Editing a nanobody against a DUF177 domain-containing protein

The target was a DUF177 domain-containing protein from Hansschlegelia, and the sequence used may represent just one domain of it. Its binding site combined helical surface, a little strand and several loops, with exposed hydrophobic side chains lying among many acidic ones.

Target sequence: MSDLPLSRPLQVSDVPAEGLEFEILPSEEERKALAAFNEDVISIESFAAKLHVTPLGRNGLRARGRLEAATTRSCSVTLEPFNENVAEDIDVRFVPGASPDDLRDDAPEPLEGGEVDLGVIVGEFFTLGLDPYPRKPGVVFDPPSDEAPESPFAVLKALAKDGSQRDS

The binder was a 113-residue nanobody, a single antibody domain with three binding loops, CDR1 to CDR3, held on a framework.

Starting sequence: EVQLVESGGGVVQPGGSLRLSCVASRITYKLGWMAWYRQTPGNQRDWLATIYLFGPKDYADSVKGRFTVSRDNAKNTVYLQMNSLRPEDTALYYCRDRLRGYWGQGTLVTVSS

This is the structural model for those sequences.
Amino acid sequence: MSDLPLSRPLQVSDVPAEGLEFEILPSEEERKALAAFNEDVISIESFAAKLHVTPLGRNGLRARGRLEAATTRSCSVTLEPFNENVAEDIDVRFVPGASPDDLRDDAPEPLEGGEVDLGVIVGEFFTLGLDPYPRKPGVVFDPPSDEAPESPFAVLKALAKDGSQRDS
Amino acid sequence: EVQLVESGGGVVQPGGSLRLSCVASRITYKLGWMAWYRQTPGNQRDWLATIYLFGPKDYADSVKGRFTVSRDNAKNTVYLQMNSLRPEDTALYYCRDRLRGYWGQGTLVTVSS
């Protein structure tokens, strides 16, 4: 089997009509594997994902919910450890026979073998929710003028947040 | 704002190989759940391969065994290794972020003698 850092396979046929509440609490070993996936993540102190999984059409499913994790990051400038929280909303849809050639932005994902691995999905959202330039709060690289942000890292952070918000 | 940037296309003889790369235009954008497509003139884009962040992969039957999708997460890069290329593989090749829907502008692969 693959060396997946987090795996929680779910058979679509096991999802009742009213849905299923699915809580993912990675073990210490799983949290270590998730952290190792990212060089700037020293450790994951806590991690919980709560998903509401409902049937979608005849043999598909939709998973909606939220993950929250507390991490210790390595500052990209100083290498000093600092705390960063990750919080991500999750809403994904899987349908058998969905075509990967369906190019609509809201097209569901294809579903093979009647199974979705919710651990892989949650891990995807965790990793995408990490600040790509972790920086310990505080230091202004130039003495501030009365103008907007002075440091290169503040500018990069502002651009990252602006881009992310435009996508939603 | 964010664009995906494909590279590595070019002209190659039948039977040859190319490796395509996909990166984001902003260093702050992490590639996650990614897929490769190609498009020939007059046709819609065809899916080739998908790769999840943790490594699971899937392929279209038309390229299985010849193409390999891979990733290097430390470099924030996704690759498509194309071997045993045929003239019918001539196309514009795109990467796509499946969760966010972004596309690149494509990289041209021409397989000709």
């Amino acid at each position: 089997m693959s060396d997946l850092p987090l795996s929680r396979p779910l058979q679509v046929s096991d999802v009742p009509a009213e849905g299923l509440e699915f809580e993912i609490l990675p073990s210490e070993e799983e949290r270590k594997a998730l952290a190792a996936f990212n060089e700037d993540v020293i450790s994951i102190e806590s991690f919980a994902a709560k998903l509401h999984v409902t049937p979608l059409g005849r043999n598909g499913l939709r998973a909606r919910g939220r993950l929250e994790a507390a991490t210790t990051r390595s500052c990209s400038v100083t290498l000093e450890p600092f705390n960063e929280n990750v919080a991500e909303d999750i809403d994904v849809r899987f349908v058998p026979g969905a075509s990967p050639d369906d190019l609509r932005d809201d097209a569901p994902e294809p579903l093979e073998g009647g199974e979705v691995d919710l651990g892989v999905i949650v891990g995807e959202f965790f990793t995408l929710g990490l600040d790509p330039y972790p920086r310990k709060p505080g230091v202004v690289f130039d003495p501030p003028s009365d103008e907007a942000p002075e440091s290169p890292f503040a500018v990069l952070k502002a651009l990252a947040k602006d881009g992310s918000q435009r996508d939603s | 704002e964010v664009q995906l940037v494909e590279s590595g296309g070019g002209v190659v003889q039948p039977g040859g190989s190319l490796r395509l790369s996909c990166v984001a235009s902003r260093i702050t954008y992490k590639l996650g759940w990614m897929a490769w497509y190609r498009q020939t003139p007059g046709n819609q884009r065809d899916w080739l391969a998908t790769i999840y962040l943790f490594g699971p992969k899937d392929y279209a039957d038309s390229v299985k065994g010849r193409f390999t999708v891979s990733r290097d997460n430390a470099k924030n890069t996704v690759y498509l290794q194309m071997n045993s290329l045929r003239p019918e593989d001539t196309a514009l090749y795109y990467c796509r972020d499946r969760l966010r829907g972004y596309w690149g502008q494509g990289t041209l692969v021409t397989v000709s003698s």

All structures, and all judgments of whether binding rose, fell or held steady, were computed rather than measured. A script chose the edits, and each variant was compared with the baseline, the best design up to that point. Numbering runs sequentially along each chain and follows no antibody scheme. Edited positions are always the binder's, while residues such as Glu124 are the target's unless marked otherwise.

The first variant changed tyrosine 29 to tryptophan in CDR1 and leucine 53 to methionine in CDR2. The tyrosine had no stable contact, while the leucine lay against Glu124 and Thr127 and hydrogen-bonded to Glu124 through its backbone. The pair was expected to strengthen binding, and both edits entered the baseline. The binder shifted, with the tryptophan grazing Pro132 and the methionine reaching Leu128 but giving up that backbone bond. Contacts elsewhere with Tyr133 and Ile121 were also lost. Added hydrophobic contact may have helped, but neither edit could be credited alone.

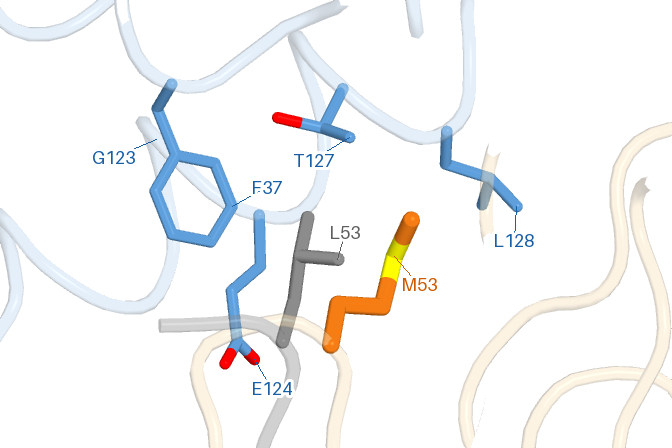
Leucine 53 to methionine near Glu124, Thr127 and Leu128, with the old side chain gray, the new one orange and target residues blue. Throughout, dashed lines are the polar contacts of just the one model drawn; the text counts only contacts that most of the models share.

Next came phenylalanine 54 to tyrosine in CDR2. The ring had nestled among Leu4, Pro5, Phe37, Val120, Gly123 and Glu124, with a backbone hydrogen bond to Glu124. This variant was predicted to bind far less tightly than the baseline. The tyrosine made hydrogen bonds to Asn38 and Thr127, but the binder moved, the backbone bond disappeared and neighboring contacts rearranged. Accommodating a hydroxyl in this largely nonpolar pocket probably cost more than the new bonds repaid.

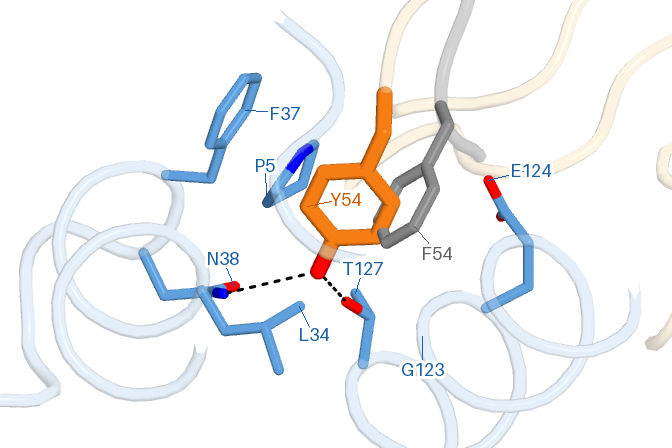
Phenylalanine 54 to tyrosine, with Pro5, Phe37, Asn38, Glu124 and Thr127.

In CDR1, changing isoleucine 27 to proline replaced a side chain that rested on Tyr133. The proline form was modelled to grip the target about as tightly, so the baseline stood. Proline only brushed Pro132, Tyr133 and Glu150, suggesting that the original packing contributed little.

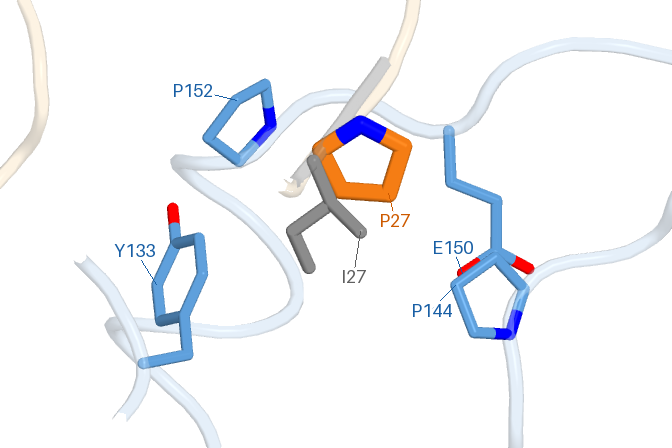
Isoleucine 27 to proline, with Tyr133, Pro144 and Glu150.

Changing phenylalanine 54 to proline altered the residue that filled the pocket by Pro5 and Phe37 and bonded to Glu124. The expectation was that this greatly weakened binding, and it was not kept. No reliable binding arrangement emerged. Proline is short and has no backbone amide hydrogen to donate, so it could plausibly have spoiled both the packing and the bond.

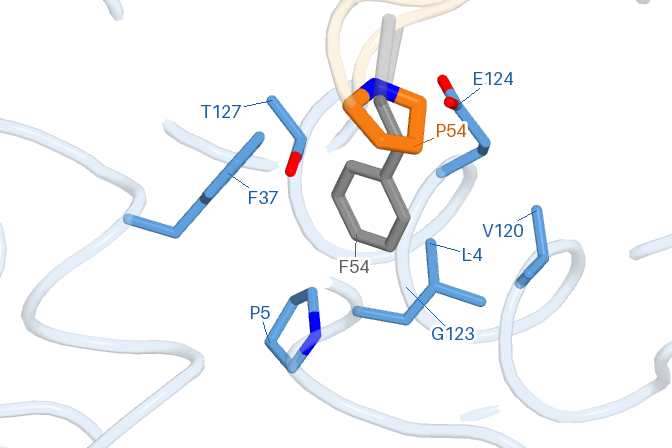
Phenylalanine 54 to proline, with Pro5, Phe37, Val120 and Glu124.

In CDR3, arginine 100 to lysine changed a residue that just skimmed Leu128. The variant was computed to bind about as tightly as the baseline, which remained in place. Lysine kept the positive charge but found no lasting partner, so the light touch on Leu128 seemed dispensable.

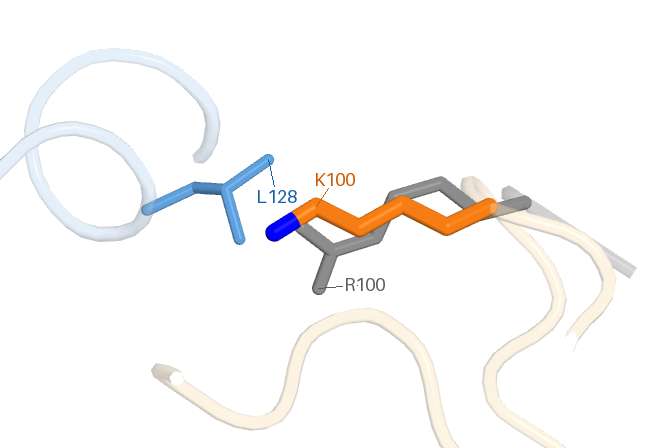
Arginine 100 to lysine beside Leu128.

Proline 56 to isoleucine edited a CDR2 position with no consistent contact in the baseline. The isoleucine form was predicted to grip more tightly and became the new baseline. It lightly touched Leu4, Val120 and Glu124, while the binder's Lys30 gained a hydrogen bond to the backbone of Thr127. Extra nonpolar surface at the pocket's rim, or release from proline's rigidity, may have let the loops settle better.

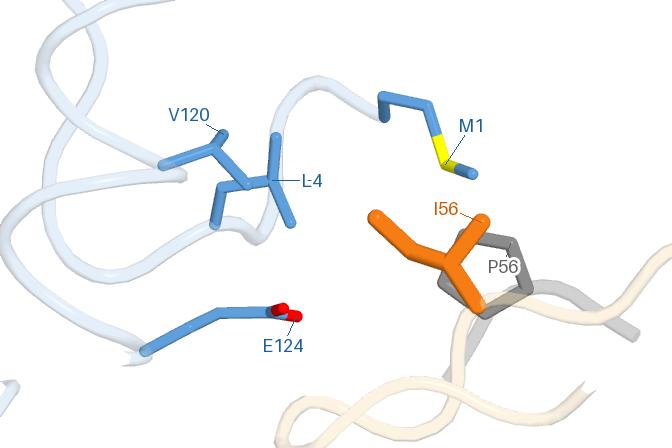
Proline 56 to isoleucine, with Leu4, Val120 and Glu124.

The next edit was phenylalanine 54 to methionine. The ring now touched Pro5, Phe37, Val120, Gly123 and Glu124, with its backbone bond intact. The calculations suggested that the edit strengthened binding, and it was carried forward. Methionine kept the bond and all of that packing except Val120. Elsewhere, the binder's Lys30 added a hydrogen bond to the backbone of Leu130, and its Tyr52 settled against Glu109. A flexible nonpolar chain probably filled the pocket while letting the surrounding residues seat more closely.

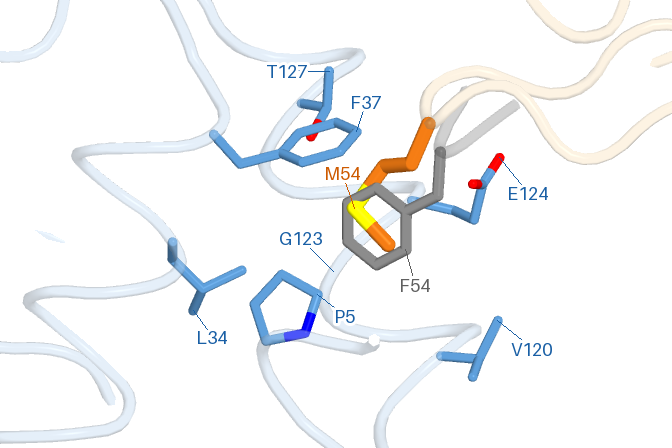
Phenylalanine 54 to methionine, with Pro5, Phe37, Gly123 and Glu124.

Tyrosine 52 to leucine replaced a CDR2 residue that both leaned on Glu109 and hydrogen-bonded to it. This variant was predicted to bind much less tightly than the baseline and was dropped. The binder shifted and leucine lay against Glu124 instead, although the binder's Arg96 gained a bond to the backbone of Arg104. Leucine cannot offer a side-chain hydrogen bond to a carboxylate, which likely explained the loss.

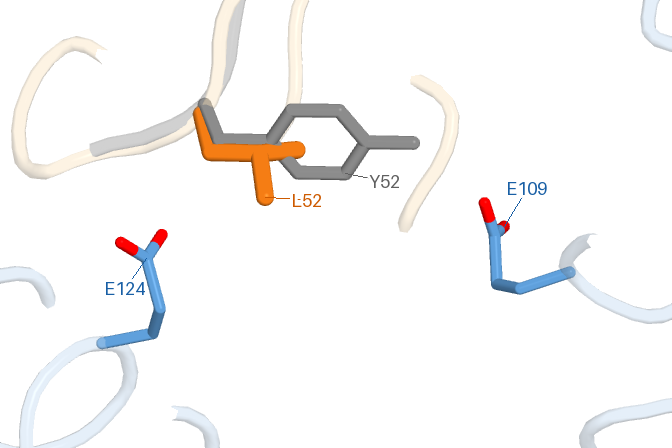
Tyrosine 52 to leucine, with Glu109 and Glu124.

Methionine 53 to leucine restored the starting residue. By now the methionine touched Glu124, Thr127 and Leu128 and had a backbone bond to Glu124. The leucine form was modelled to grip just about as tightly, and methionine stayed. Leucine made the same contacts, and the binder's Leu99 also met Leu128. Either hydrophobic chain apparently suited this spot, hinting that the earlier gain owed more to the binder's Trp29, though the background had since changed.

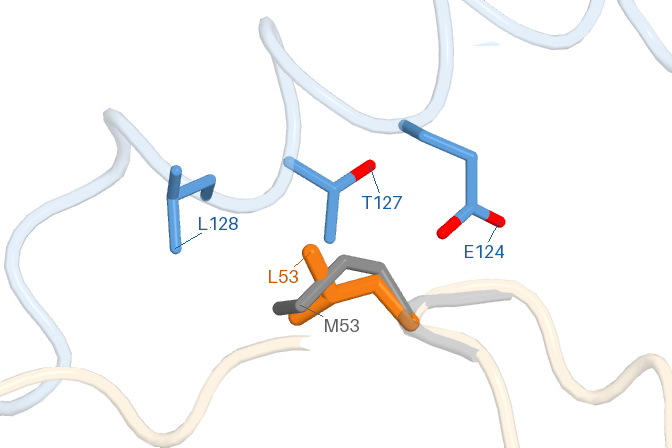
Methionine 53 to leucine, with Glu124, Thr127 and Leu128.

Another variant combined glycine 32 to proline in CDR1 with tyrosine 52 to glycine. The original glycine grazed Leu128, and the tyrosine held Glu109. The pair was expected to weaken binding severely and was discarded. The complex could not be modelled with confidence. Stiffening CDR1 or removing the partner of Glu109 could each have been responsible.

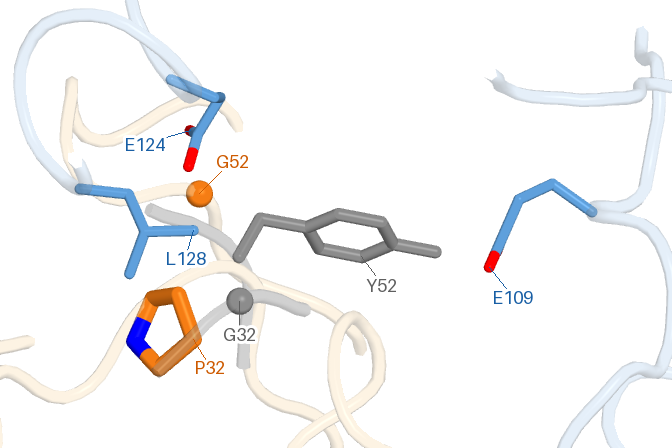
Glycine 32 to proline and tyrosine 52 to glycine, with Glu109, Glu124 and Leu128.

Arginine 100 to methionine again changed the residue at the edge of Leu128. The variant was computed to bind far less tightly than the baseline, which was retained. No dependable placement was found, and so slight a contact did not explain this. Since lysine had been tolerated, positive charge may have mattered near this acidic target even without a salt bridge.

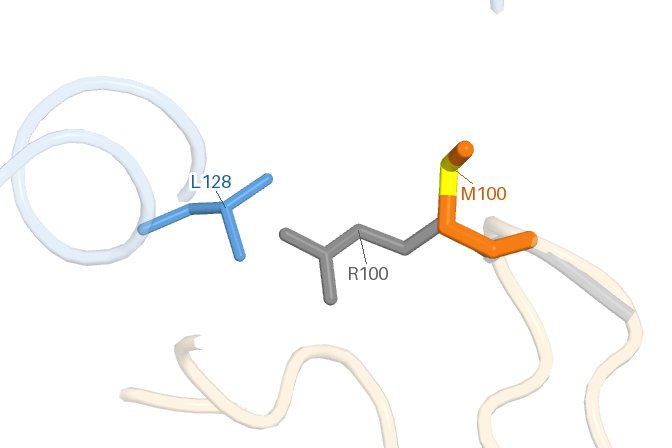
Arginine 100 to methionine beside Leu128.

Methionine 53 to leucine was then paired with lysine 57 to threonine, also in CDR2. The methionine covered Glu124, Thr127 and Leu128, while the lysine had no regular partner. This form was predicted to grip about equally well, and neither edit was adopted. Despite a shift of the binder, leucine preserved the contacts and the binder's Leu99 again reached Leu128. Threonine formed no stable contact either, so position 57 appeared to matter little.

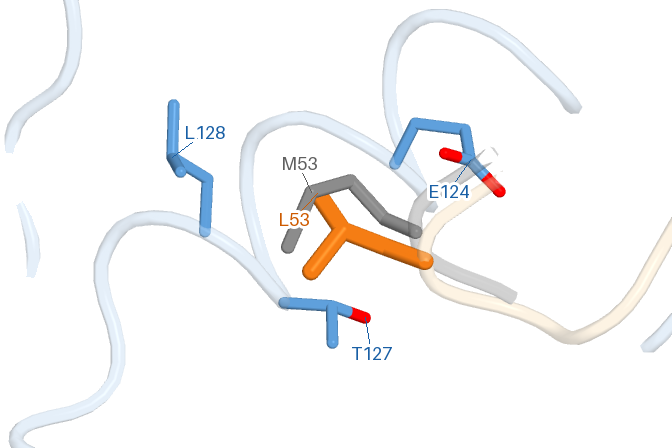
Methionine 53 to leucine in the variant with threonine 57, alongside Glu124, Thr127 and Leu128.

Arginine 96 to tryptophan replaced a CDR3 residue that lay on Leu103, hydrogen-bonded to its backbone and formed a salt bridge with Asp105. The prediction was that the edit weakened binding sharply, and it was set aside. The binder adopted a different orientation, with tryptophan retaining only the packing on Leu103. Hydrophobic bulk apparently could not substitute for arginine's charge and hydrogen bonding.

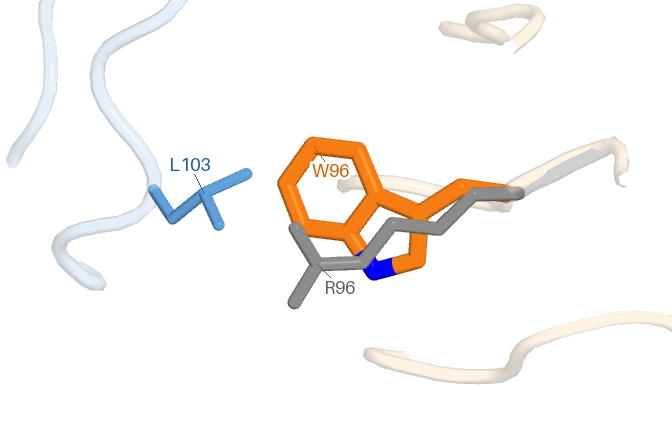
Arginine 96 to tryptophan beside Leu103.

Methionine 54 to valine changed the residue touching Pro5, Phe37, Gly123 and Glu124. This variant was predicted to bind much less tightly than the baseline and went no further. Its position on the target was left uncertain. Valine is nonpolar but short and branched near the backbone, so it probably lacked the reach that methionine and phenylalanine shared.

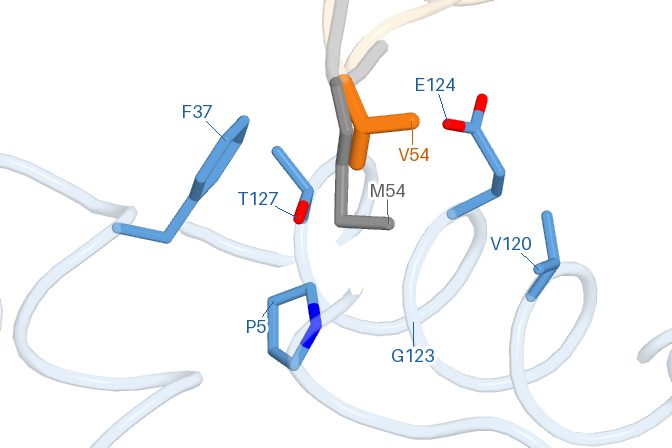
Methionine 54 to valine, with Pro5, Phe37, Gly123 and Glu124.

Methionine 54 to proline altered the same pocket residue, with its backbone bond to Glu124. The proline form was modelled to grip far less tightly, leaving the baseline unchanged. Proline touched only Phe37, and the binder slid. The binder's Lys30 left Thr127, Leu128 and Leu130 for a salt bridge with Asp40. Poor filling of the pocket thus seemed to unsettle CDR1 as well.

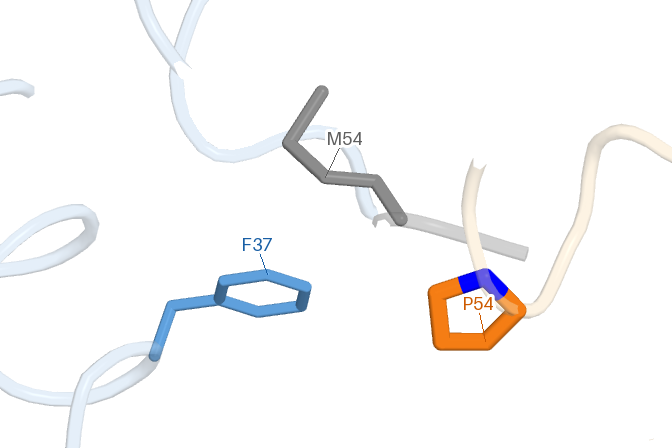
Methionine 54 to proline beside Phe37.

Glycine 32 to asparagine added a side chain where the binder only brushed Leu128. The edit was expected to weaken binding greatly and was not retained. No trustworthy complex resulted. The contacts offered little explanation, but there may have been no room for a side chain, or the loop may have needed glycine's backbone freedom.

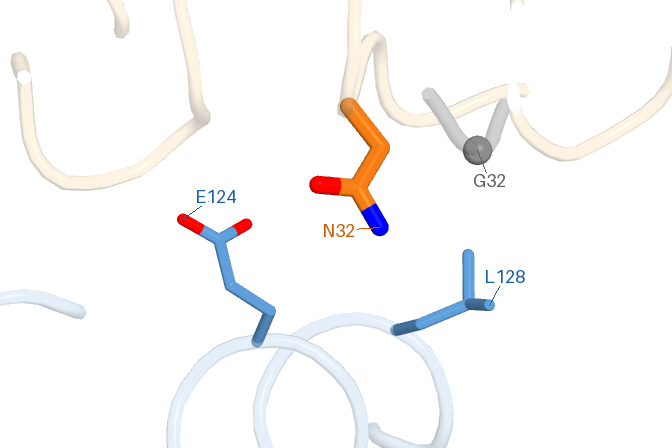
Glycine 32 to asparagine, with Glu124 and Leu128.

Isoleucine 27 to methionine was combined with glycine 32 to phenylalanine. The isoleucine now rested on Pro143, and the glycine lay close to Leu128. The variant was computed to bind far less tightly than the baseline, and both edits were dropped. Its docking was again unreliable. Position 32 was the likelier cause, given the asparagine result, but this pair could not establish that.

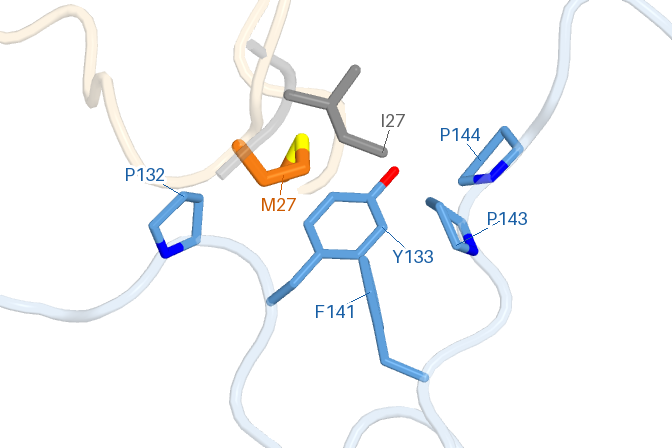
Isoleucine 27 to methionine, with Pro132, Tyr133 and Pro143.

Lysine 30 to leucine replaced a CDR1 residue that hydrogen-bonded to the backbones of Thr127 and Leu130 and lay across Leu128 and Pro132. The leucine form was predicted to grip much less tightly and was not kept. The binder sat differently, and leucine had no persistent contact. Lysine's amino group had probably anchored the loop to backbone carbonyls near the end of the helix, which leucine could not do.

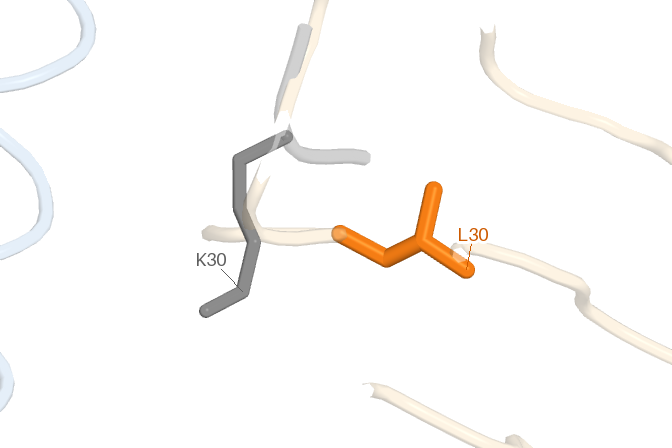
A close-up of lysine 30 to leucine, drawn without target residues.

The best design overall carried tyrosine 29 to tryptophan, leucine 53 to methionine, phenylalanine 54 to methionine and proline 56 to isoleucine. It was predicted to bind far better than the starting design, with a confidently modelled interface.

Final sequence: EVQLVESGGGVVQPGGSLRLSCVASRITWKLGWMAWYRQTPGNQRDWLATIYMMGIKDYADSVKGRFTVSRDNAKNTVYLQMNSLRPEDTALYYCRDRLRGYWGQGTLVTVSS

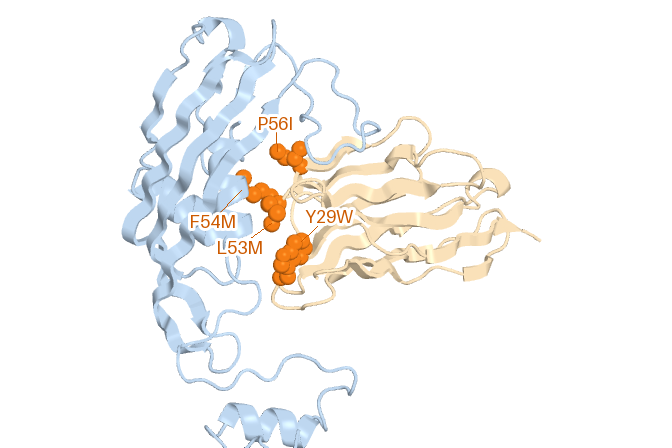
The whole final complex, with the target pale blue, the binder pale orange and the side chains that differ from the start as orange spheres.

For this target, the predictions favored a long nonpolar side chain at binder position 54, best of all methionine, in the pocket by Pro5, Phe37 and Gly123. Beside it they favored isoleucine over proline at 56 and accepted methionine or leucine at 53. They also favored polar anchors in the binder: Lys30 for the backbone of Thr127 and Leu130, Tyr52 for Glu109, and Arg96 for Leu103 and Asp105. The binder's Trp33, Arg98 and Leu99, and its framework residues Tyr37, Trp47 and Trp103, also made contacts, but their importance went untested.

The predictions argued against tyrosine, valine or proline at binder position 54, against trading the polar anchors for hydrophobic residues, and against replacing glycine 32 or removing the positive charge at 100. Those two positions made little contact, yet both appeared to help hold the binder in place.